# Side-chain recognition in a minibinder for an ATP-dependent DNA ligase-like protein

The target is an ATP-dependent DNA ligase-like protein from Hyphomicrobiales, possibly a single domain of it.

Target sequence: MKWDGYRIAVHLNNGVARIITRGGHDWTHRFPGIEDAAKRLGVGTAILDGEAVVLDEEGRPDFGKLQNSLGGRGGKLPAGNAIMFAFDLLYFDGHDIRSMELTARRYFLESLLKNEEGAIRRKHPIGAACRIAP

Starting binder sequence: DEDDEGASPEERAARRYVAISAPYVEEGGSSRRAARRTYRTALEVRERVRSLGASPRTQRRARRVLERARRRALQ

Structure prediction before any mutation:
């Protein structure tokens, strides 16, 4: 079984970031780098959709390294080296924007991330079936 | 751009919607499909700007973006 990382949503509300897994669990303390990057985005409210990964030496997602950083299978330790590949923007400054076309949402996402220095990165979701770990 | 230090959170949000959508419309492709896509987005942005209670100036900016998108969609 081979996955890239964990599917997450980053909720930003007036300088407070929360990182929510696909199952609705709050994993904010496990991804401090992503949390800090989200706080720097400079918007009032937003929800970003993407995946948390750890990259290998070749810059590829490595789920085993991610699990090791979390303290092993089922671990809950901080993975300070984890980054987010964001591929959608669902909520922006007070409005659910899912009714906007995907191309537009991604343009807004790219604009939001243009000054971000590496812990949240835009990913083009070609092959958008992310292999999502439980 | 102008300092928005005194603007309400809603006004700042509306300004961000317009500031992002303007180049999206401008940089959109010239095909009929791309023009329709950007027009639909500009329309949604104008409505969100109105819903946020944006200043008259910001609402005018949103309308100008929408009119430009409309003209491209009708070519």
């Amino acid at each position: 079984m081979k996955w890239d990382g964990y599917r997450i949503a980053v909720h930003l509300n007036n300088g407070v970031a929360r990182i929510i897994t696909r199952g609705g669990h709050d994993w904010t303390h496990r991804f401090p780098g992503i949390e800090d990057a989200a706080k720097r985005l400079g918007v009032g409210t937003a929800i970003l959709d993407g995946e948390a990964v750890v990259l290998d030496e070749e810059g590829r997602p490595d789920f085993g390294k991610l699990q090791n950083s979390l303290g092993g299978r089922g671990g809950k330790l901080p993975a300070g080296n984890a980054i987010m590949f964001a591929f959608d923007l669902l909520y922006f400054d007070g409005h659910d924007i899912r009714s906007m076309e995907l191309t537009a949402r991604r343009y807004f996402l790219e604009s939001l991330l243009k000054n971000e220095e590496g812990a949240i990165r835009r990913k083009h979701p070609i092959g958008a079936a992310c292999r999502i770990a439980p | 751009d102008e300092d928005d230090e005194g603007a309400s959170p809603e006004e700042r949000a509306a300004r961000r919607y317009v500031a992002i959508s303007a180049p999206y419309v401008e940089e959109g492709g010239s095909s009929r499909r791309a023009a329709r896509r950007t027009y639909r987005t500009a329309l949604e942005v104008r409505e969100r700007v109105r819903s946020l209670g944006a200043s008259p100036r910001t609402q005018r900016r949103a309308r100008r973006v929408l009119e430009r998108a409309r003209r491209r969609a009708l070519q």

Every structure and binding outcome described here comes from computation, with no experimental measurement.

## Round 1. Binder positions 23, 24 and 48

The substitutions are Pro23→Val and Tyr24→Asp in the binder's first helix and Arg48→Glu in its second. Pro23 grazes target Tyr107, while Tyr24 rests on target Ala104 and Tyr107. Arg48 lies against target His95 and Met100 and hydrogen-bonds to Ser99 and the Asp96 backbone.

Predicted binding is greatly reduced, and no reliable pose emerges. Losing an aromatic ring and reversing a charge are both plausible causes.

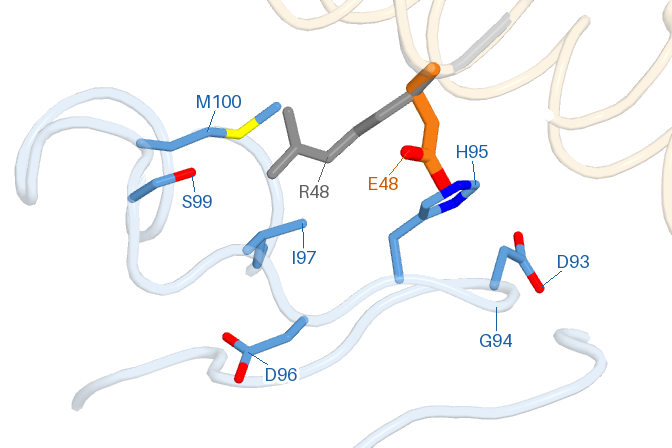
Arg48→Glu, overlaid on the earlier pose near target His95, Asp96, Ser99 and Met100, with the old side chain gray, the new one orange and target residues blue. Dashes in these pictures mark polar contacts in a single prediction; some don't hold up in repeat predictions, and the text doesn't count them.

## Round 2. Binder positions 23 and 35

Pro23→Asp replaces the proline at the edge of target Tyr107, and Ala35→Arg alters a second-helix residue with no lasting target contact.

The pair is predicted to be harmless, though no improvement, so the starting design remains the running best. Asp23 settles against target Tyr107 to no evident benefit, and Arg35 stays unengaged.

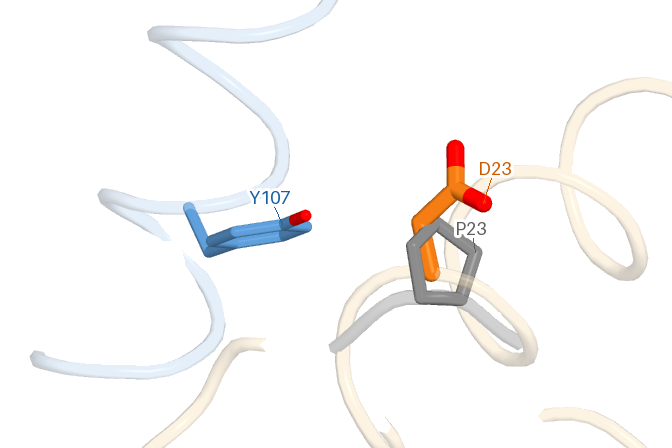
Pro23→Asp beside target Tyr107.

## Round 3. Binder positions 5, 48 and 51

Glu5→Ala, in a loop without steady target contact, accompanies Arg48→Ile and Ser51→Ala. Arg48 reaches across the target loop from His95 to Met100, whereas Ser51 only brushes His95.

Together they are predicted to improve binding greatly, and all three enter the running best. Ile48 keeps only the contact with target His95, Ala51 still brushes it, and Ala5 stays free. The arginine's hydrogen bonds are evidently dispensable. A compact hydrophobic group may cover the histidine ring with less loss of flexibility, although no substitution can be credited individually.

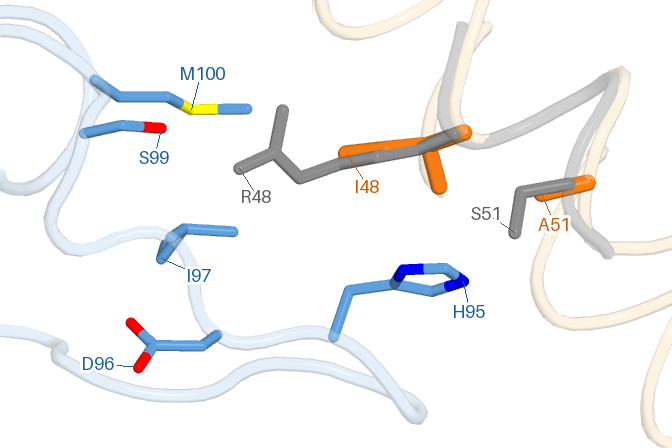
Arg48→Ile and Ser51→Ala by target His95, Asp96, Ser99 and Met100.

## Round 4. Binder positions 20 and 27

Ile20→Leu and Glu27→Tyr both fall in the first helix. Ile20 nestles among target Phe92, Tyr107, Phe108 and Ser111, and Glu27 hydrogen-bonds to Tyr107.

This combination is predicted to impair binding and is dropped. Leu20 retains only the target's two phenylalanines, and Tyr27 lies on target Pro134. Both positions let go of target Tyr107, which probably outweighs new contacts elsewhere.

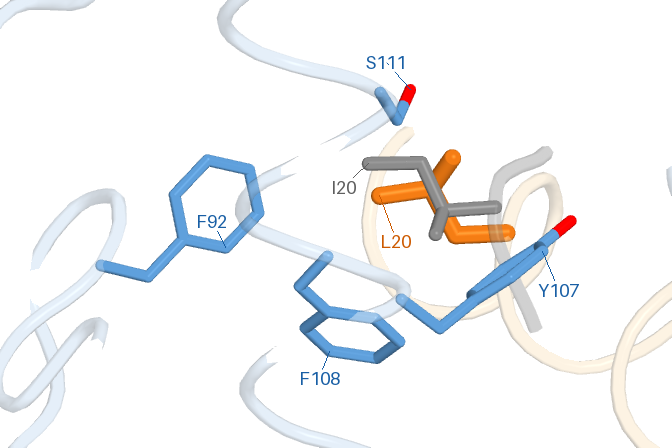
Ile20→Leu among target Phe92, Tyr107, Phe108 and Ser111.

## Round 5. Binder positions 48 and 52

Ile48→Val and Leu52→Gly shrink two second-helix side chains that lean on target His95.

Predicted binding falls sharply, and the running best stands. Val48 hardly reaches the histidine, and Gly52 has no steady contact. Binder Tyr17 shifts toward target His95 and Met100, losing its packing and backbone hydrogen bond with Phe92. Removing bulk here seems to unsettle the neighboring helix too.

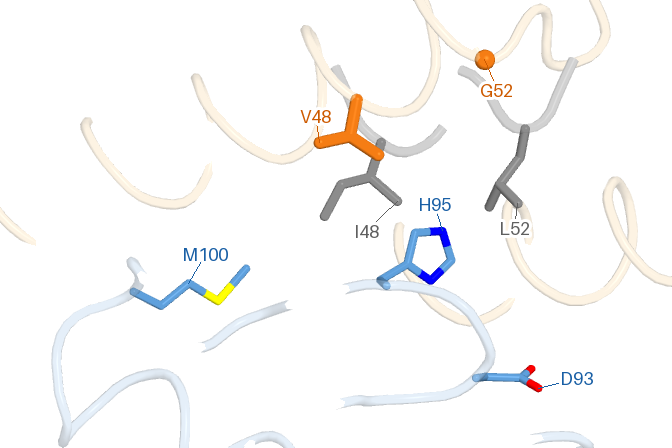
Ile48→Val and Leu52→Gly near target Asp93, His95 and Met100.

## Round 6. Binder positions 23 and 44

Pro23→Asp returns, now with Glu44→Asp in the second helix. Pro23 skims target Tyr107, while Glu44 lies on target Ser99 and Met100 and hydrogen-bonds to the serine.

The pair is predicted to be advantageous, and both join the running best. Asp23 rests on target Tyr107, and Asp44 keeps only Met100. Round 2 hints that the gain comes from position 44, but its background differed. The contacts, several of which are lost, do not explain the improvement.

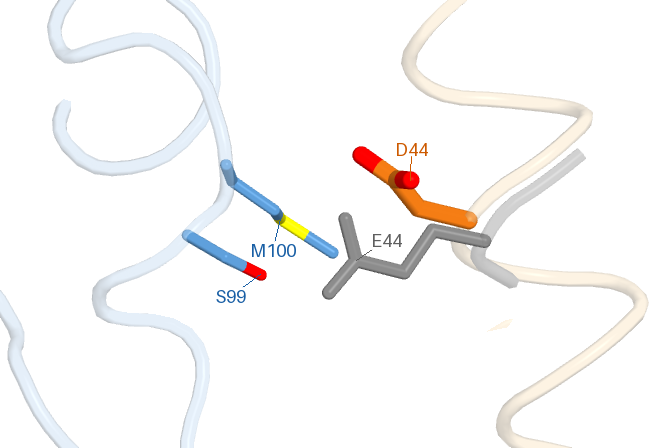
Glu44→Asp beside target Ser99 and Met100.

## Round 7. Binder positions 37 and 44

Arg37→His and Asp44→Pro alter the second helix, where Arg37 now lies on target Thr103 and Asp44 on target Met100.

They are predicted to be severely damaging and are discarded. The binder cannot be placed with confidence. Proline lacks the amide hydrogen needed within a helix, so distortion is a reasonable suspicion, though the shorter His37 may contribute.

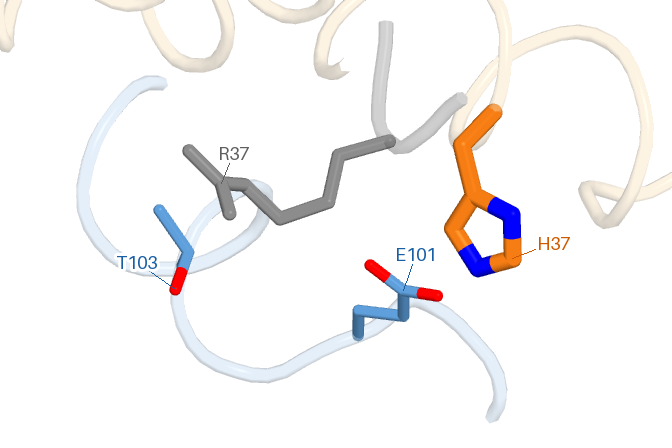
Arg37→His, overlaid on the earlier pose near target Glu101 and Thr103.

## Round 8. Binder positions 27 and 31

Glu27→Asp shortens the hydrogen-bond partner of target Tyr107, and Ser31→Asp changes a loop residue without a steady contact.

Predicted binding is essentially unchanged, and neither is adopted. Asp27 preserves the hydrogen bond and also packs against the tyrosine, while Asp31 remains free. Either length of acid appears able to serve.

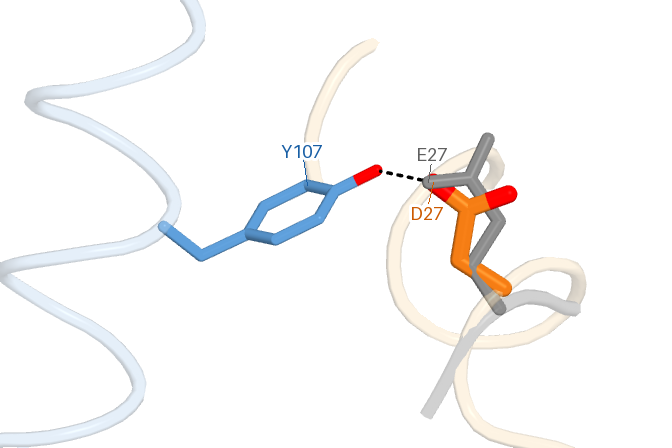
Glu27→Asp beside target Tyr107.

## Round 9. Binder positions 24 and 40

Tyr24→Asn removes the ring lying on target Ala104 and Tyr107. Arg40→Leu removes the second helix's salt bridge to target Glu101.

The two are predicted to impair binding severely, and the running best is retained. The pose becomes uncertain. Asparagine offers little nonpolar surface and leucine cannot pair with a carboxylate, so either could be responsible.

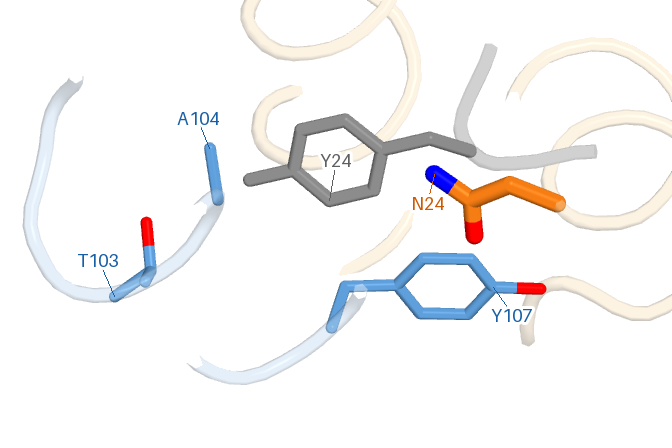
Tyr24→Asn near target Thr103, Ala104 and Tyr107.

## Round 10. Binder positions 13 and 24

Ala13→Gly deletes a first-helix methyl group touching target Asp93, and Tyr24→His puts a smaller ring in the position facing target Ala104 and Tyr107.

This variant, too, is predicted to be very harmful and is set aside. No dependable complex is obtained. Histidine may be too polar to stand in for tyrosine, and glycine may loosen the helix.

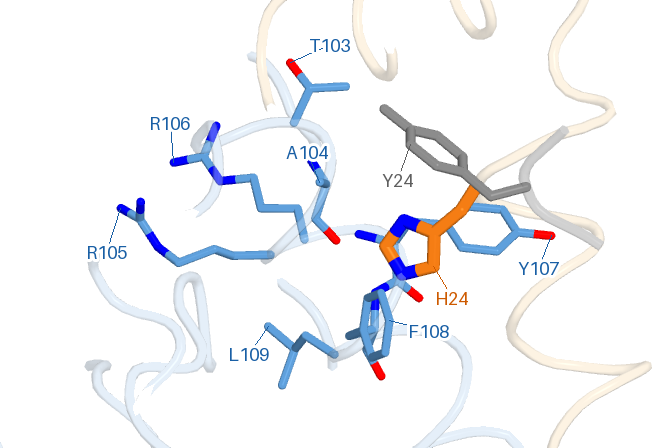
Tyr24→His, overlaid on the earlier pose near target Ala104, Tyr107 and Phe108.

## Round 11. Binder positions 48 and 51

Ile48→Trp and Ala51→His bring rings to target His95, which Ile48 covers and Ala51 just reaches.

Predicted binding is much reduced, so neither is kept. Trp48 spreads over target Gly94 and His95, while His51 finds no steady partner. The indole may be too bulky for this loop, but the effect of His51 cannot be separated from it.

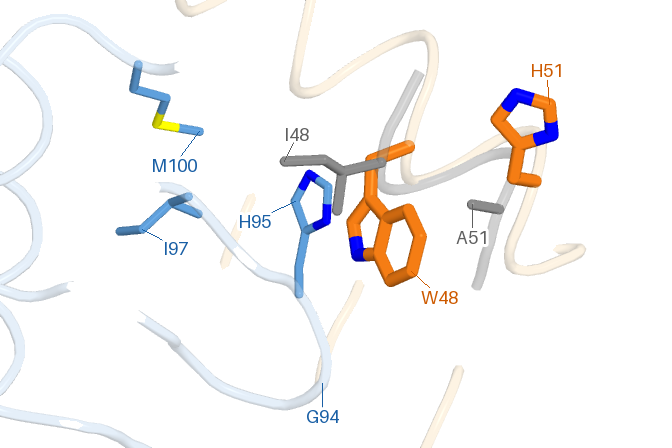
Ile48→Trp and Ala51→His near target Gly94, His95, Ile97 and Met100.

## Round 12. Binder positions 23, 44 and 52

Asp23→Leu, Asp44→Trp and Leu52→Ile are made together. The aspartates touch target Tyr107 and Met100 respectively, and Leu52 now only skirts target Asp93 and Gly94.

The set is predicted to be strongly damaging and is not carried forward. Leu23 stays on target Tyr107, and Ile52 meets His95. Trp44 contacts target Ile97 and Met100 and hydrogen-bonds to Ser99. Binder Tyr17 loses target Ile97, suggesting that the tryptophan competes with existing packing.

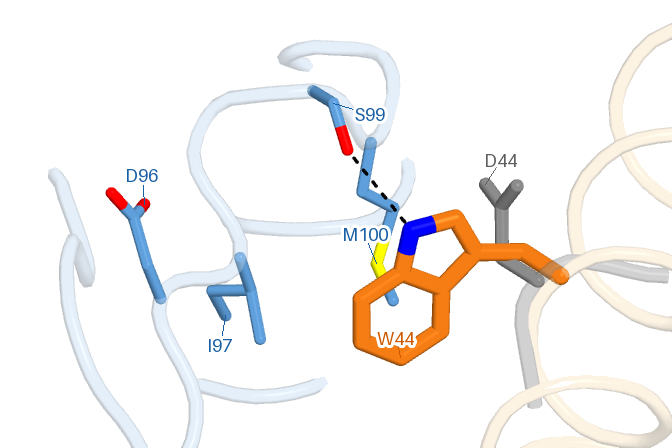
Asp44→Trp near target Ile97, Ser99 and Met100.

## Round 13. Binder positions 20, 37 and 48

The substitutions are Ile20→Met, Arg37→Lys and Ile48→Pro. Ile20 occupies the target's aromatic patch around Phe108, Arg37 touches target Thr103, and Ile48 covers target His95.

Predicted binding drops steeply, leaving the running best in place. Lys37 and Pro48 keep their predecessors' partners, but Met20, like leucine earlier, loses target Tyr107 and Ser111. Poorer fit there and a proline within the second helix are both likely liabilities.

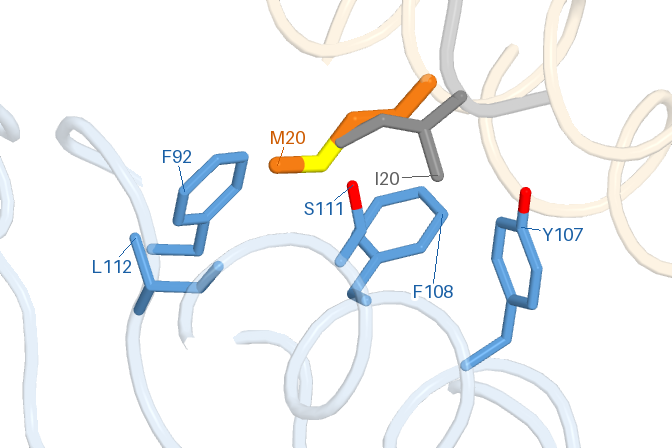
Ile20→Met among target Phe92, Tyr107, Phe108 and Ser111.

## Round 14. Binder positions 16, 27 and 44

Arg16→Ser is combined with Glu27→Asp and Asp44→Tyr. Arg16, in the first helix, lies along target Val43 and Phe92 and forms a salt bridge with Asp93. Glu27 bonds to target Tyr107, and Asp44 touches Met100.

The trio is predicted to be highly harmful and is abandoned. No credible binding arrangement appears. Since Asp27 was tolerated in round 8, suspicion falls on the lost arginine or the bulk of Tyr44.

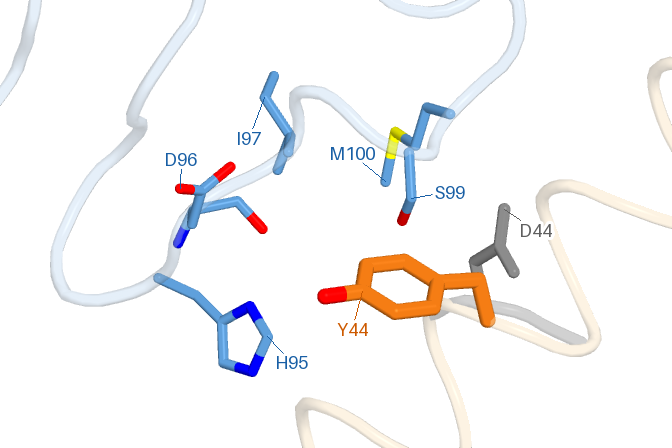
Asp44→Tyr, overlaid on the earlier pose near target Ile97, Ser99 and Met100.

## Round 15. Binder positions 37 and 48

Arg37→Met removes a charge beside target Thr103, and Ile48→Leu moves a side-chain branch point over target His95.

These are predicted to impair binding greatly, and the running best holds. Met37 lies on target Glu101 instead, and Leu48 still covers His95. Lost attraction to the glutamate or altered shape at position 48 could matter, but the contacts do not account for so large an effect.

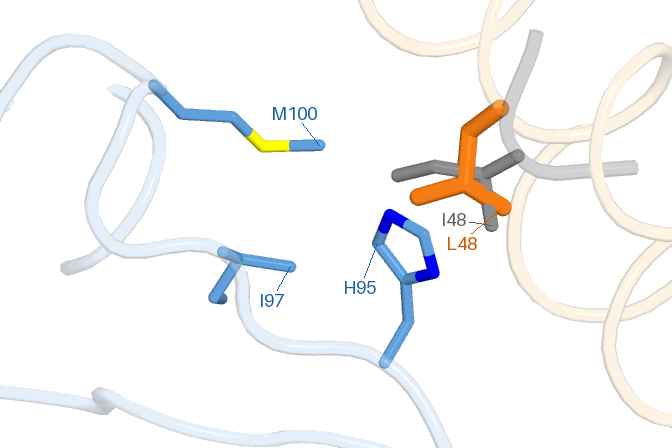
Ile48→Leu near target His95, Ile97 and Met100.

## Round 16. Binder positions 17 and 20

Tyr17→Ile and Ile20→Tyr exchange side chains within the first helix. Tyr17 packs against target Phe92, Asp93, Ile97 and Phe108 and hydrogen-bonds to the Phe92 backbone. Ile20 sits among target Phe92, Tyr107, Phe108 and Ser111.

The swap is predicted to be very damaging and is not retained. Ile17 keeps only the phenylalanines and cannot supply the hydrogen bond. Tyr20 reaches target Leu112 but loses Tyr107. Each site apparently needs its own shape.

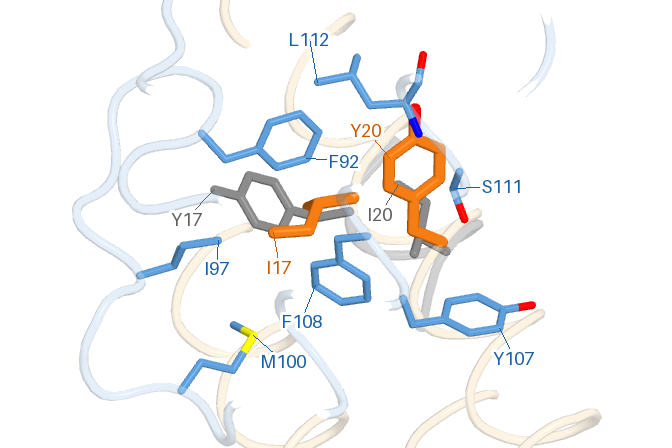
Tyr17→Ile and Ile20→Tyr near target Phe92, Ile97, Tyr107, Phe108 and Leu112.

## Round 17. Binder positions 17, 24 and 41

Tyr17→Ile recurs with Tyr24→Trp and Thr41→Phe. Tyr17 bonds to the target Phe92 backbone, Tyr24 lies on target Ala104 and Tyr107, and second-helix Thr41 also touches Ala104.

Predicted binding is heavily reduced, and none is kept. The model gives no trustworthy pose. Two enlarged side chains may collide over the alanine, compounding the loss of Tyr17.

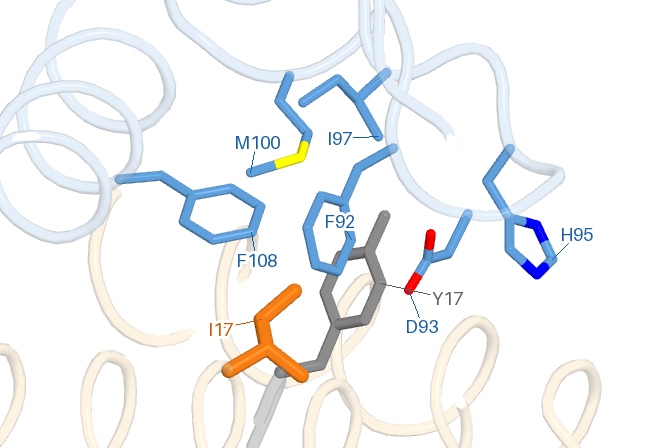
Tyr17→Ile near target Phe92, Asp93, Ile97 and Phe108.

## Round 18. Binder positions 20 and 27

Ile20→Gln places an amide in the target's aromatic patch, while Glu27→Asp again shortens the partner of target Tyr107.

The pair is predicted to be markedly harmful, so the running best stays. Asp27 behaves as in round 8, which points to Gln20 as the cause. It hydrogen-bonds to target Ser111 and keeps Phe108, but loses Phe92 and Tyr107. The polar bond probably cannot repay the lost hydrophobic packing.

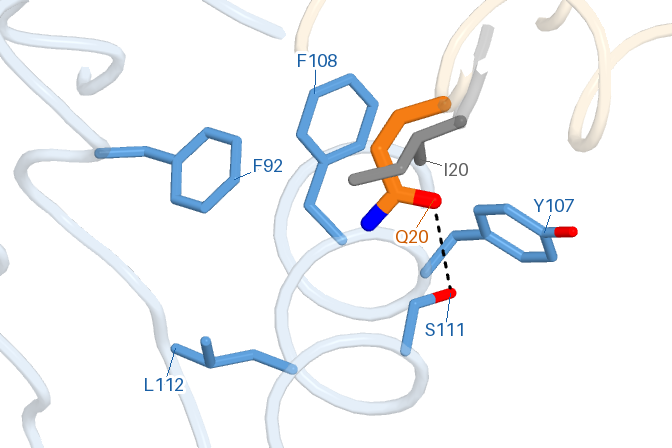
Ile20→Gln among target Phe92, Tyr107, Phe108 and Ser111.

## Round 19. Binder positions 16 and 51

Arg16→Trp replaces the residue that lies on target Val43 and Phe92 and pairs with Asp93. Ala51→His enlarges one at the fringe of target His95.

They are predicted to impair binding substantially and are not adopted. Trp16 keeps the nonpolar contacts and adds target Leu112, but forfeits the salt bridge. That loss is a plausible cause, although His51, still only grazing the target, also featured in round 11's decline.

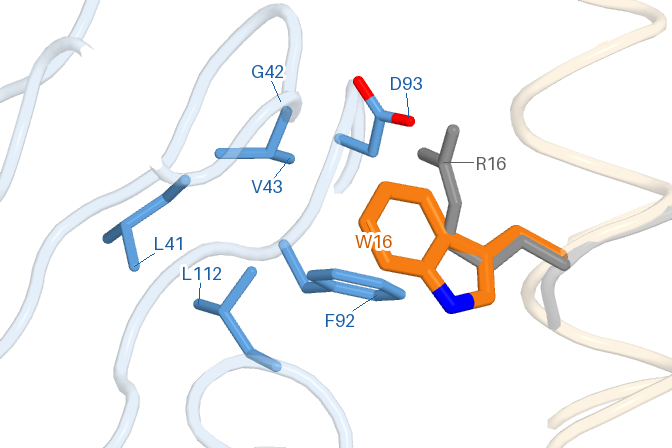
Arg16→Trp near target Val43, Phe92, Asp93 and Leu112.

## The resulting design

The best design overall comes from round 6 and carries Glu5→Ala, Pro23→Asp, Glu44→Asp, Arg48→Ile and Ser51→Ala. Its interface is modelled with confidence, and its predicted binding is greatly improved over the start.

Final binder sequence: DEDDAGASPEERAARRYVAISADYVEEGGSSRRAARRTYRTALDVREIVRALGASPRTQRRARRVLERARRRALQ

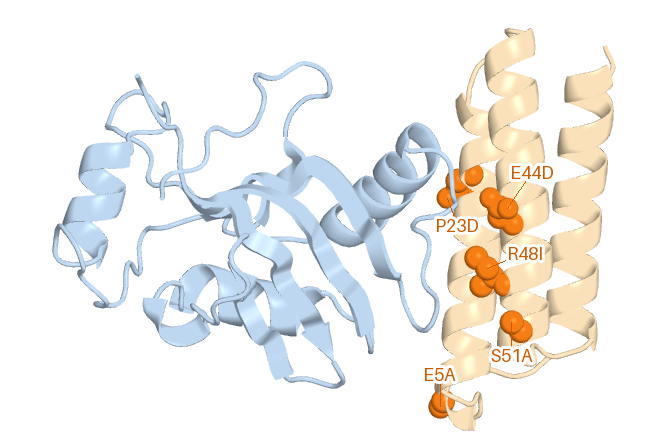
The whole final complex, with the target pale blue, the binder pale orange and side chains that differ from the start as orange spheres.

## What the target wants from a binder

The predictions favor a first helix fitted closely to the target's aromatic patch. Binder Tyr17 supplies a ring and a hydrogen bond to the target Phe92 backbone, and Tyr24 covers target Ala104 and Tyr107. Position 20 appears to need isoleucine, since every replacement loses target Tyr107. On the flanks, binder Arg16 pairs with target Asp93, and either acid at position 27 bonds to Tyr107.

On the second helix, they favor Arg40 opposite target Glu101, Arg37 beside target Thr103, and compact side chains elsewhere: Thr41 on target Ala104, Asp44 on target Met100, and Ile48 with Ala51 by target His95.

Because substitutions were made in groups, these preferences are inferences. The predictions argue against proline or glycine at helical contact sites, large rings at positions 41, 44, 48 and 51, small polar replacements for Tyr24, and giving up either salt bridge. Added contacts alone do not improve predicted binding, and are best sought where they leave the packing on target Phe92, Tyr107 and Phe108 intact.